# Side-chain replacements in a minibinder against CheW

The target was the bacterial chemotaxis protein CheW.

Target sequence: MEEYQLVVFRLGKEEYGVDIAKVQEIVRIQEITRIPQAPSFVEGIVNLRGKIIPIVDLKKRFNLEGEEVSERDKRVIVVNVSNQTIGIVVDSVSEIIRISREDIEPPPPIVAGIEAAYIEGVGKIDKRLIILLNIEKILTEKEKEEIKALKVS

Starting binder sequence: SKKKLKELVEKAVEEAKKQIPKIAERNIIVSANDEKVEIEVDGVKSVMEDYSDVALNKNPKTDFALMIYQLDDNTVSLVVEPKKIIVQ

Computed backbone of the complex, before any changes:
Amino acid sequence: MEEYQLVVFRLGKEEYGVDIAKVQEIVRIQEITRIPQAPSFVEGIVNLRGKIIPIVDLKKRFNLEGEEVSERDKRVIVVNVSNQTIGIVVDSVSEIIRISREDIEPPPPIVAGIEAAYIEGVGKIDKRLIILLNIEKILTEKEKEEIKALKVS
Amino acid sequence: SKKKLKELVEKAVEEAKKQIPKIAERNIIVSANDEKVEIEVDGVKSVMEDYSDVALNKNPKTDFALMIYQLDDNTVSLVVEPKKIIVQ
Repeated sequence: MEEYQLVVFRLGKEEYGVDIAKVQEIVRIQEITRIPQAPSFVEGIVNLRGKIIPIVDLKKRFNLEGEEVSERDKRVIVVNVSNQTIGIVVDSVSEIIRISREDIEPPPPIVAGIEAAYIEGVGKIDKRLIILLNIEKILTEKEKEEIKALKVS
Repeated sequence: SKKKLKELVEKAVEEAKKQIPKIAERNIIVSANDEKVEIEVDGVKSVMEDYSDVALNKNPKTDFALMIYQLDDNTVSLVVEPKKIIVQ
């Protein structure tokens, strides 16, 4: 497949995309249960229909600054990453787009304050720039193991 | 009851069928019970409920994706690339 279908979301003033194939569902922000001693990028967990889902705050993960947004607009995108299910907190979710891989340029060394290692590319659609996150690489292998080691029992 | 949400979703689907040939080609069934609204597109199910208020319906066989979410108590948005349809 030489095309992506992306779920478009915002972190601050920038638009990001994640491959829809990696998205399990999108839910409203629920009460997040903080876990003492969790890594700083882990906001906590939520119980989603009996399943414990760790919640990652991408603004903290990427050290992004920005205006506070309405809690009503915030969502959690539940994604499958390396056989794990995690939730990512985003400021809003707006649409689904289709973009050809050919229209995705390699990221510059840093885009939107984020190192290129976390970004698959930058897509241009109708004068919009959409930062395609590499969802499989936003967590290091060490961080993935730290999340797996979180237990509530 | 989710009756009002079901009616809004049905209205959004019918409006989308008028504007978007890809939607008109699909077999779309909307149903509801006391806890959820279910949207079935060509046999693929997705739901809207109190804590999962976005229905993401995707079908790799048809390369089709549809997102429906509630903007407020009386308003639904239906998104299918590149269209967004808002009904009240």

All structures and outcomes described here were computed predictions, and none was checked by experiment.

## The binder strands facing target I20 and I96

The first step changed V to S at position 79 of the binder, a strand residue that rested against target E95. The replacement was predicted to be advantageous, and the variant became the reference, meaning the best design so far. S79 kept that contact and added a hydrogen bond to the backbone of target I96, while binder E81 gained one to target Q5. These polar links probably outweighed small losses elsewhere.

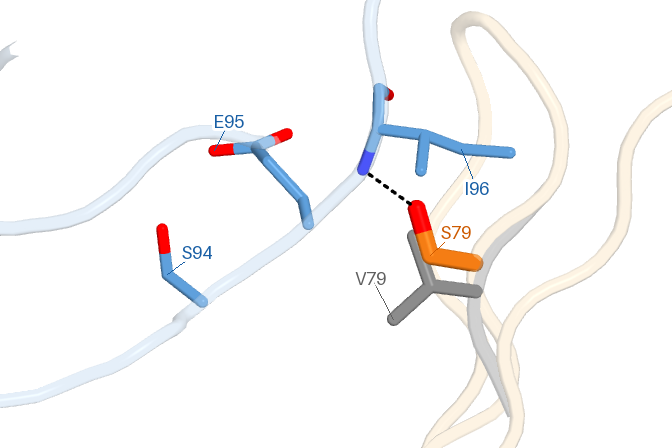
V to S at position 79 beside target S94, E95 and I96, with the old side chain gray, the new one orange and target residues blue. The close-ups each come from a single predicted structure, whose polar contacts are dashed; the text goes by what most predictions agree on, which may be fewer bonds.

Step two paired V to I at position 54 with L to Y at position 56. On this strand, V54 lay against target I26, and L56 against target I20 and V23. The pair was far inferior by the score and was dropped. No reliable complex emerged, possibly because the larger side chains crowded this hydrophobic patch.

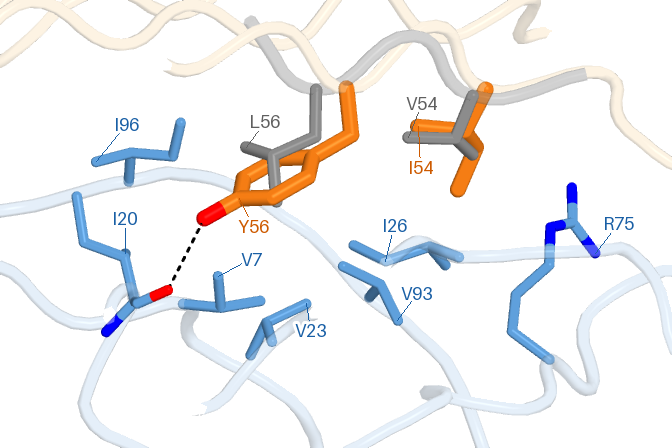
V to I at position 54 and L to Y at position 56, near target I20, V23 and I26.

Next came S to Y at position 52, K to D at 58, Y to F at 69 and E to R at 81. Binder S52 and K58 had hydrogen-bonded to the target backbone, Y69 had grazed target V93, and E81 had formed a salt bridge with target R98. The set was predicted to be severely damaging. Its placement was uncertain, and although both charge reversals were plausible causes, neither was isolated.

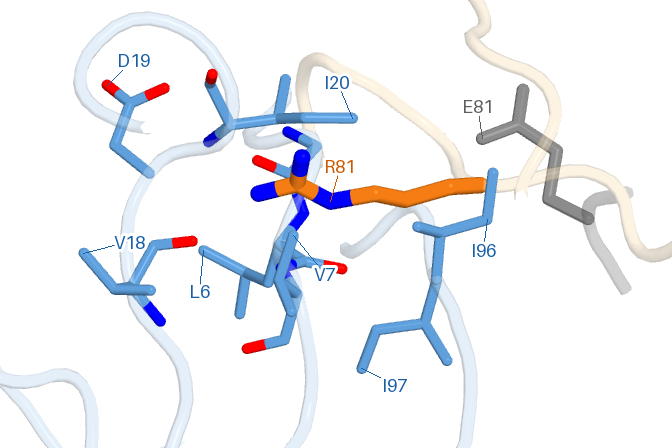
E to R at position 81, overlaid on the reference pose near target Q5, I96 and I97.

In step four, L to D at position 66 altered a strand residue that only brushed target I96. The score put this variant far below the reference, and it had no dependable binding pose. So light a contact hardly explained the result. Aspartate suits strands poorly and is costly to bury, so it may have disturbed the binder's own fold.

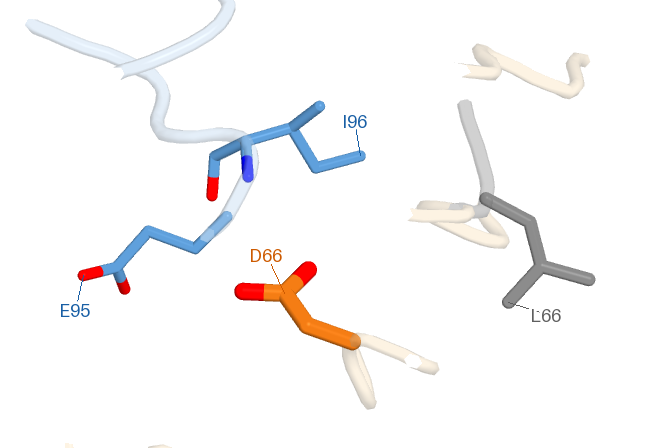
L to D at position 66, overlaid on the reference pose beside target E95 and I96.

The fifth step, S to F at position 79, replaced the serine that touched target E95 and bonded to the backbone of target I96. It was inferior by the score, so serine stayed. The ring lay against target S94 and E95, but the backbone bond disappeared, as did those from binder E81 to target Q5 and binder K84 to target S94. A small polar residue apparently fitted better than either valine or phenylalanine.

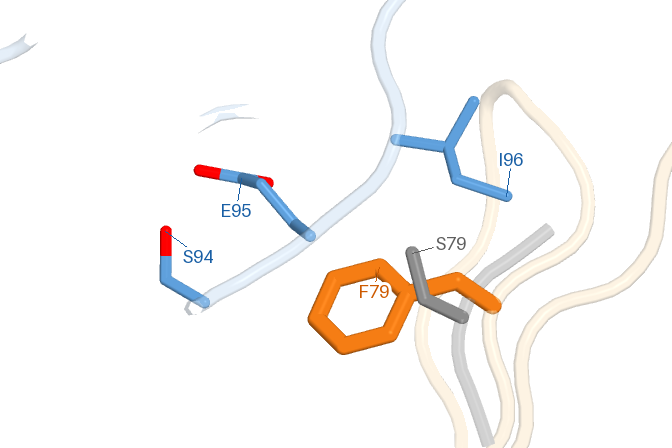
S to F at position 79, with target S94, E95 and I96.

Step six was K to L at position 58, where the lysine leaned on target I20 and hydrogen-bonded to the backbone of target I20 and V23. This was predicted to be damaging and was not kept. Leucine preserved the packing but lost the bonds, suggesting that the lysine's amino group mattered as a partner for backbone carbonyls.

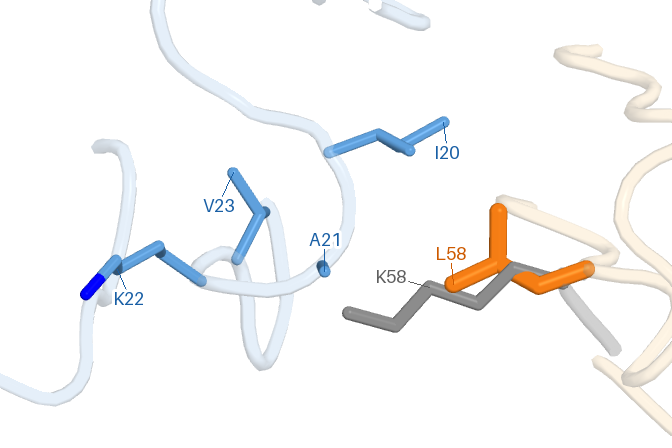
K to L at position 58, with target I20, A21, K22 and V23.

## The patch at target I26 and V93, and its surroundings

Step seven combined V to I at position 54 with D to G at position 63. V54 had touched target I26, and the D63 backbone had bonded to target R98. The variant was superior by the score and became the reference.

I54 now reached target R75 and V93 as well as I26, and G63 added a backbone bond to target Q5. Better filling of the patch was a plausible reason, though this step did not separate the replacements. It also made Y56 the likelier problem in step two.

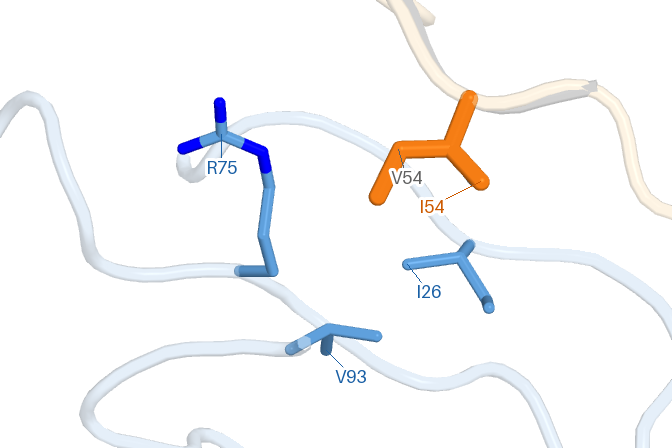
V to I at position 54, with target I26, R75 and V93.

The eighth step made I to V at position 54, F to S at 64, A to I at 65 and L to R at 66. I54 held the contacts just described, while the other three skimmed the target around Q5, I20 and I96. Together they were predicted to be highly damaging, and no credible complex was obtained. Rewriting three consecutive strand residues, two of them large hydrophobics, may have undermined the fold.

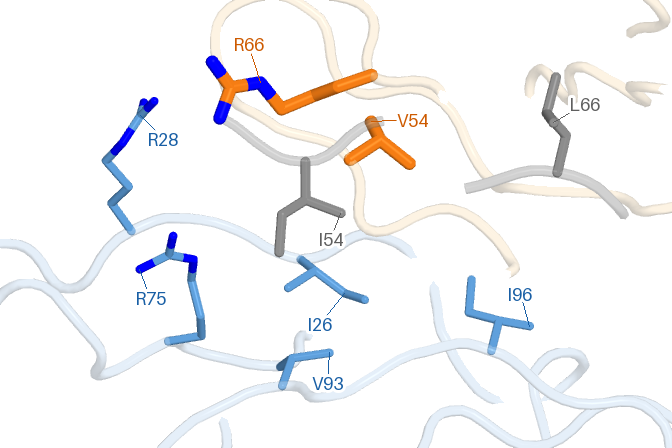
I to V at position 54 and L to R at position 66, with target I26, V93 and I96.

Step nine brought A to P at position 65, M to Y at 67, S to F at 79 and K to E at 84. A65 made only glancing contacts, M67 sat against target V93, E95 and I96, and both S79 and K84 touched target E95. By the score, the result was greatly inferior to the reference. With no trustworthy pose, the cause stayed open: proline interrupts strand hydrogen bonding, glutamate could repel target E95, and F79 had already scored worse alone.

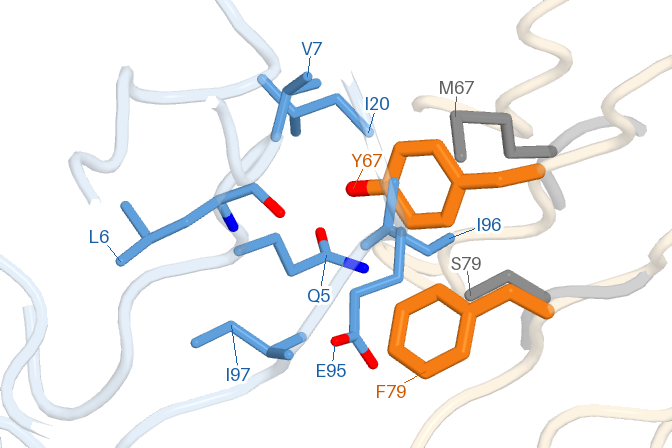
M to Y at position 67 and S to F at position 79, overlaid on the reference pose near target V7, E95 and I96.

## The binder loops near target R28 and R98

In step ten, D to W at position 53 came with D to S at position 72. Loop residue D53 formed salt bridges with target R28 and R75, whereas D72 had no consistent target contact. The prediction was strongly damaging, and the binder could not be placed with confidence. Losing an acid between two arginines seemed the likelier cause, although position 72 could not be excluded.

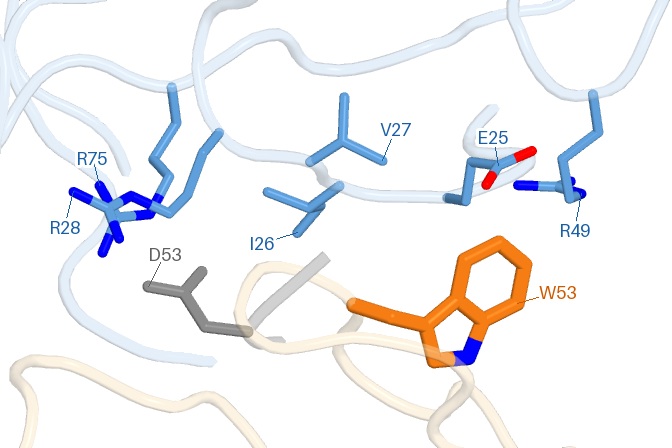
D to W at position 53, with target residues including R28, R49 and R75.

Step eleven changed P to G at position 82, a loop residue with no lasting contact to CheW. It was predicted to be advantageous and was carried forward. Glycine made no steady contact either, and binder I54 and E81 lost some of theirs, so the contacts did not explain the gain. A more flexible loop was one possibility.

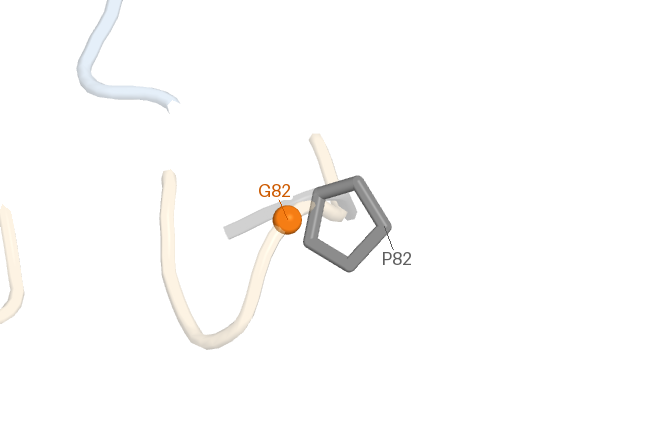
P to G at position 82, with no target residue near enough to be drawn.

The twelfth step introduced D to P at position 50, D to L at 53, K to R at 58 and L to Y at 66. The D50 backbone had bonded to target R28, D53 had paired with target R28 and R75, K58 had held the backbone of target I20 and V23, and L66 had grazed target I96. This variant was far inferior by the score and gave no reliable pose. As in step ten, the D53 charge was gone, but any of the four replacements might have contributed.

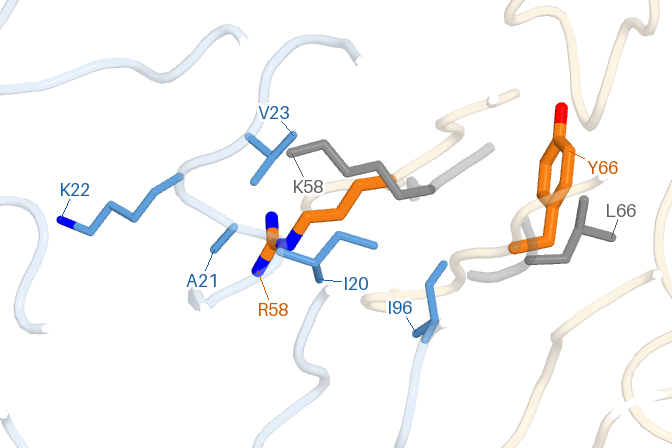
K to R at position 58 and L to Y at position 66, with target I20, V23 and I96.

Step thirteen made E to D at position 49, D to E at 50, S to T at 52 and Y to M at 69. By then E49 had no steady partner. D50 hydrogen-bonded through its backbone to target R28, S52 to the backbone of target I26, and Y69 to target R75. The combination was predicted to be advantageous, and all four entered the reference.

D49 formed a salt bridge with target R49 and a backbone bond to target R28. E50 and T52 retained their predecessors' bonds, with the threonine also resting on target V27. M69 traded the polar contact for packing against target V93, while binder I54 regained target R75 and binder M67 reached target V7. Both charge pairing and closer packing may have helped, and no single replacement could be credited.

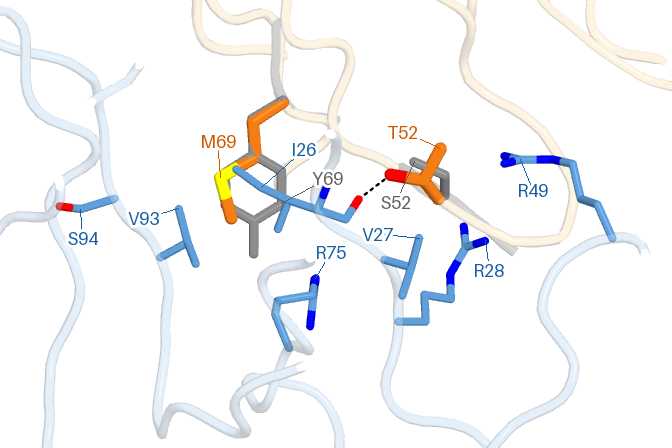
S to T at position 52 and Y to M at position 69, with target I26, V27, R75 and V93.

## Contacts around target Q5, R49 and S94

Step fourteen tried G to D at position 63, where the glycine backbone bonded to target Q5. The replacement was predicted to be tolerated, scoring about level, and the reference kept glycine. D63 added hydrogen bonds to target Q5 and R98 and a salt bridge with the latter, while binder K84 lost its packing on target E95. The cost of shedding water may have offset the new polar contacts. The tie also hinted that I54 had driven the gain in step seven.

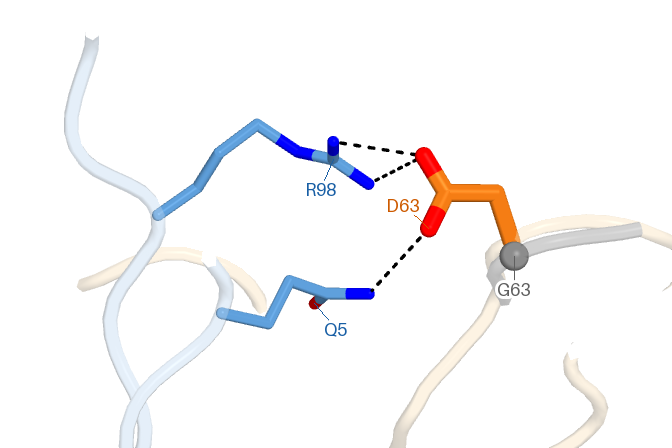
G to D at position 63, with target Q5 and R98.

In step fifteen, V to F at position 80 enlarged a strand residue that had no regular contact with CheW. The variant was neither clearly superior nor inferior by the score, and valine stayed. F80 just reached target I96, while binder M67 and K84 lost their packing on target V7 and E95, respectively. The ring seemingly offered the interface little.

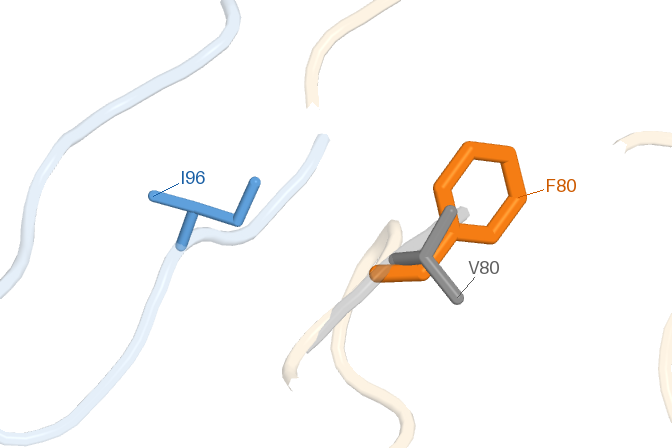
V to F at position 80, with target I96.

Step sixteen combined Y to D at position 51, G to Q at 63, A to T at 65 and K to R at 84. Y51 had paired its backbone with that of target R28 and lain across target Q30, L48 and R49. G63 had bonded to target Q5, A65 had made only light contacts, and K84 had engaged target S94 and E95. The set was predicted to be damaging and was left behind.

D51 kept the backbone pairing but lost its packing on target Q30 and R49, and it took over the salt bridge from binder D49. Q63 and T65 gained hydrogen bonds, whereas R84 only skimmed the target. Losing the tyrosine ring and the lysine's contacts may have outweighed those gains.

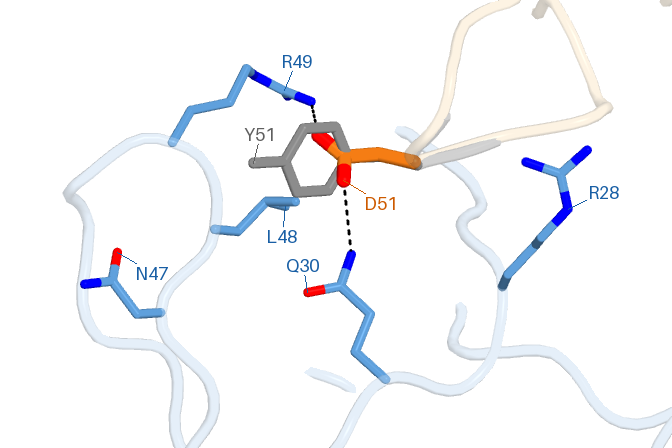
Y to D at position 51, with target R28, Q30, L48 and R49.

Step seventeen was M to Q at position 69, where methionine lay against target V93. It was predicted to be tolerated, with no real change in score, so the reference stood. Q69 made only faint contact with target R75, V93 and S94, suggesting that hydrophobic packing from this position was dispensable.

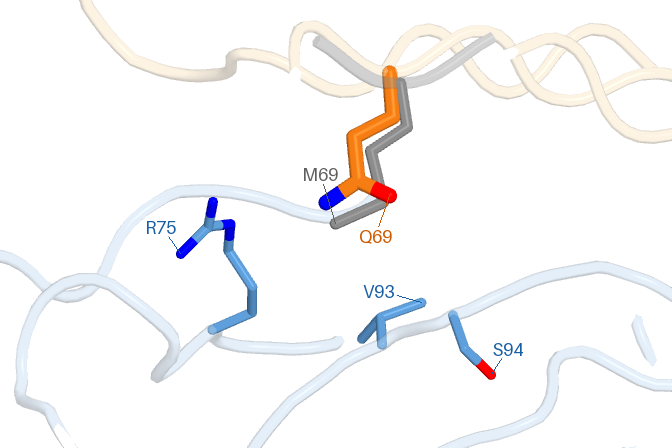
M to Q at position 69, with target R75, V93 and S94.

## The interface as a whole

The best design was the reference from step thirteen, which was far superior to the start by the score. It carried the new residues D49, E50, T52, I54, G63, M69, S79 and G82.

Final binder sequence: SKKKLKELVEKAVEEAKKQIPKIAERNIIVSANDEKVEIEVDGVKSVMDEYTDIALNKNPKTGFALMIMQLDDNTVSLSVEGKKIIVQ

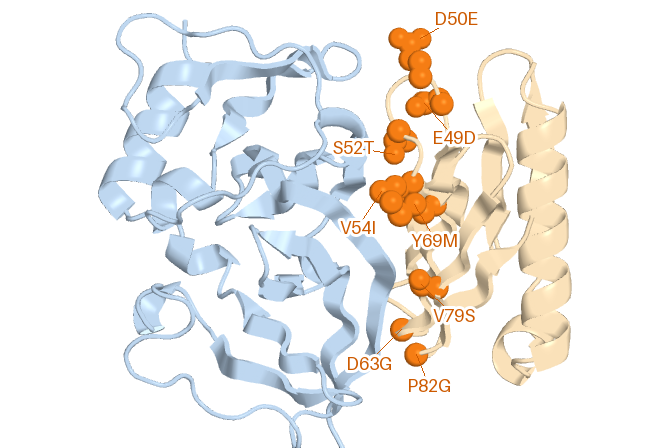
The whole final complex, with CheW pale blue, the binder pale orange and side chains that differ from the start as orange spheres.

The predictions favored an acidic binder loop, with D49 facing target R49 and D53 between target R28 and R75, supported by an aromatic Y51 and a small hydroxyl residue at 52. Beside it they favored nonaromatic hydrophobics: I54 on target I26 and V93, L56 on target I20 and V23, and M67 across target V7, V93 and I96. Most of those preferences rested on modelled contacts and grouped replacements. Single replacements gave firmer support to lysine at 58, serine at 79, glycine over proline at 82 and leucine over aspartate at 66, while positions 63, 69 and 80 accepted alternatives.

The predictions disfavored a bulky ring at binder position 79 and a purely hydrophobic residue at 58. They also went against combinations that put tyrosine at 56, removed the acid at 53, reversed the charges at 58, 81 or 84, or made strand residues 64 and 66 polar.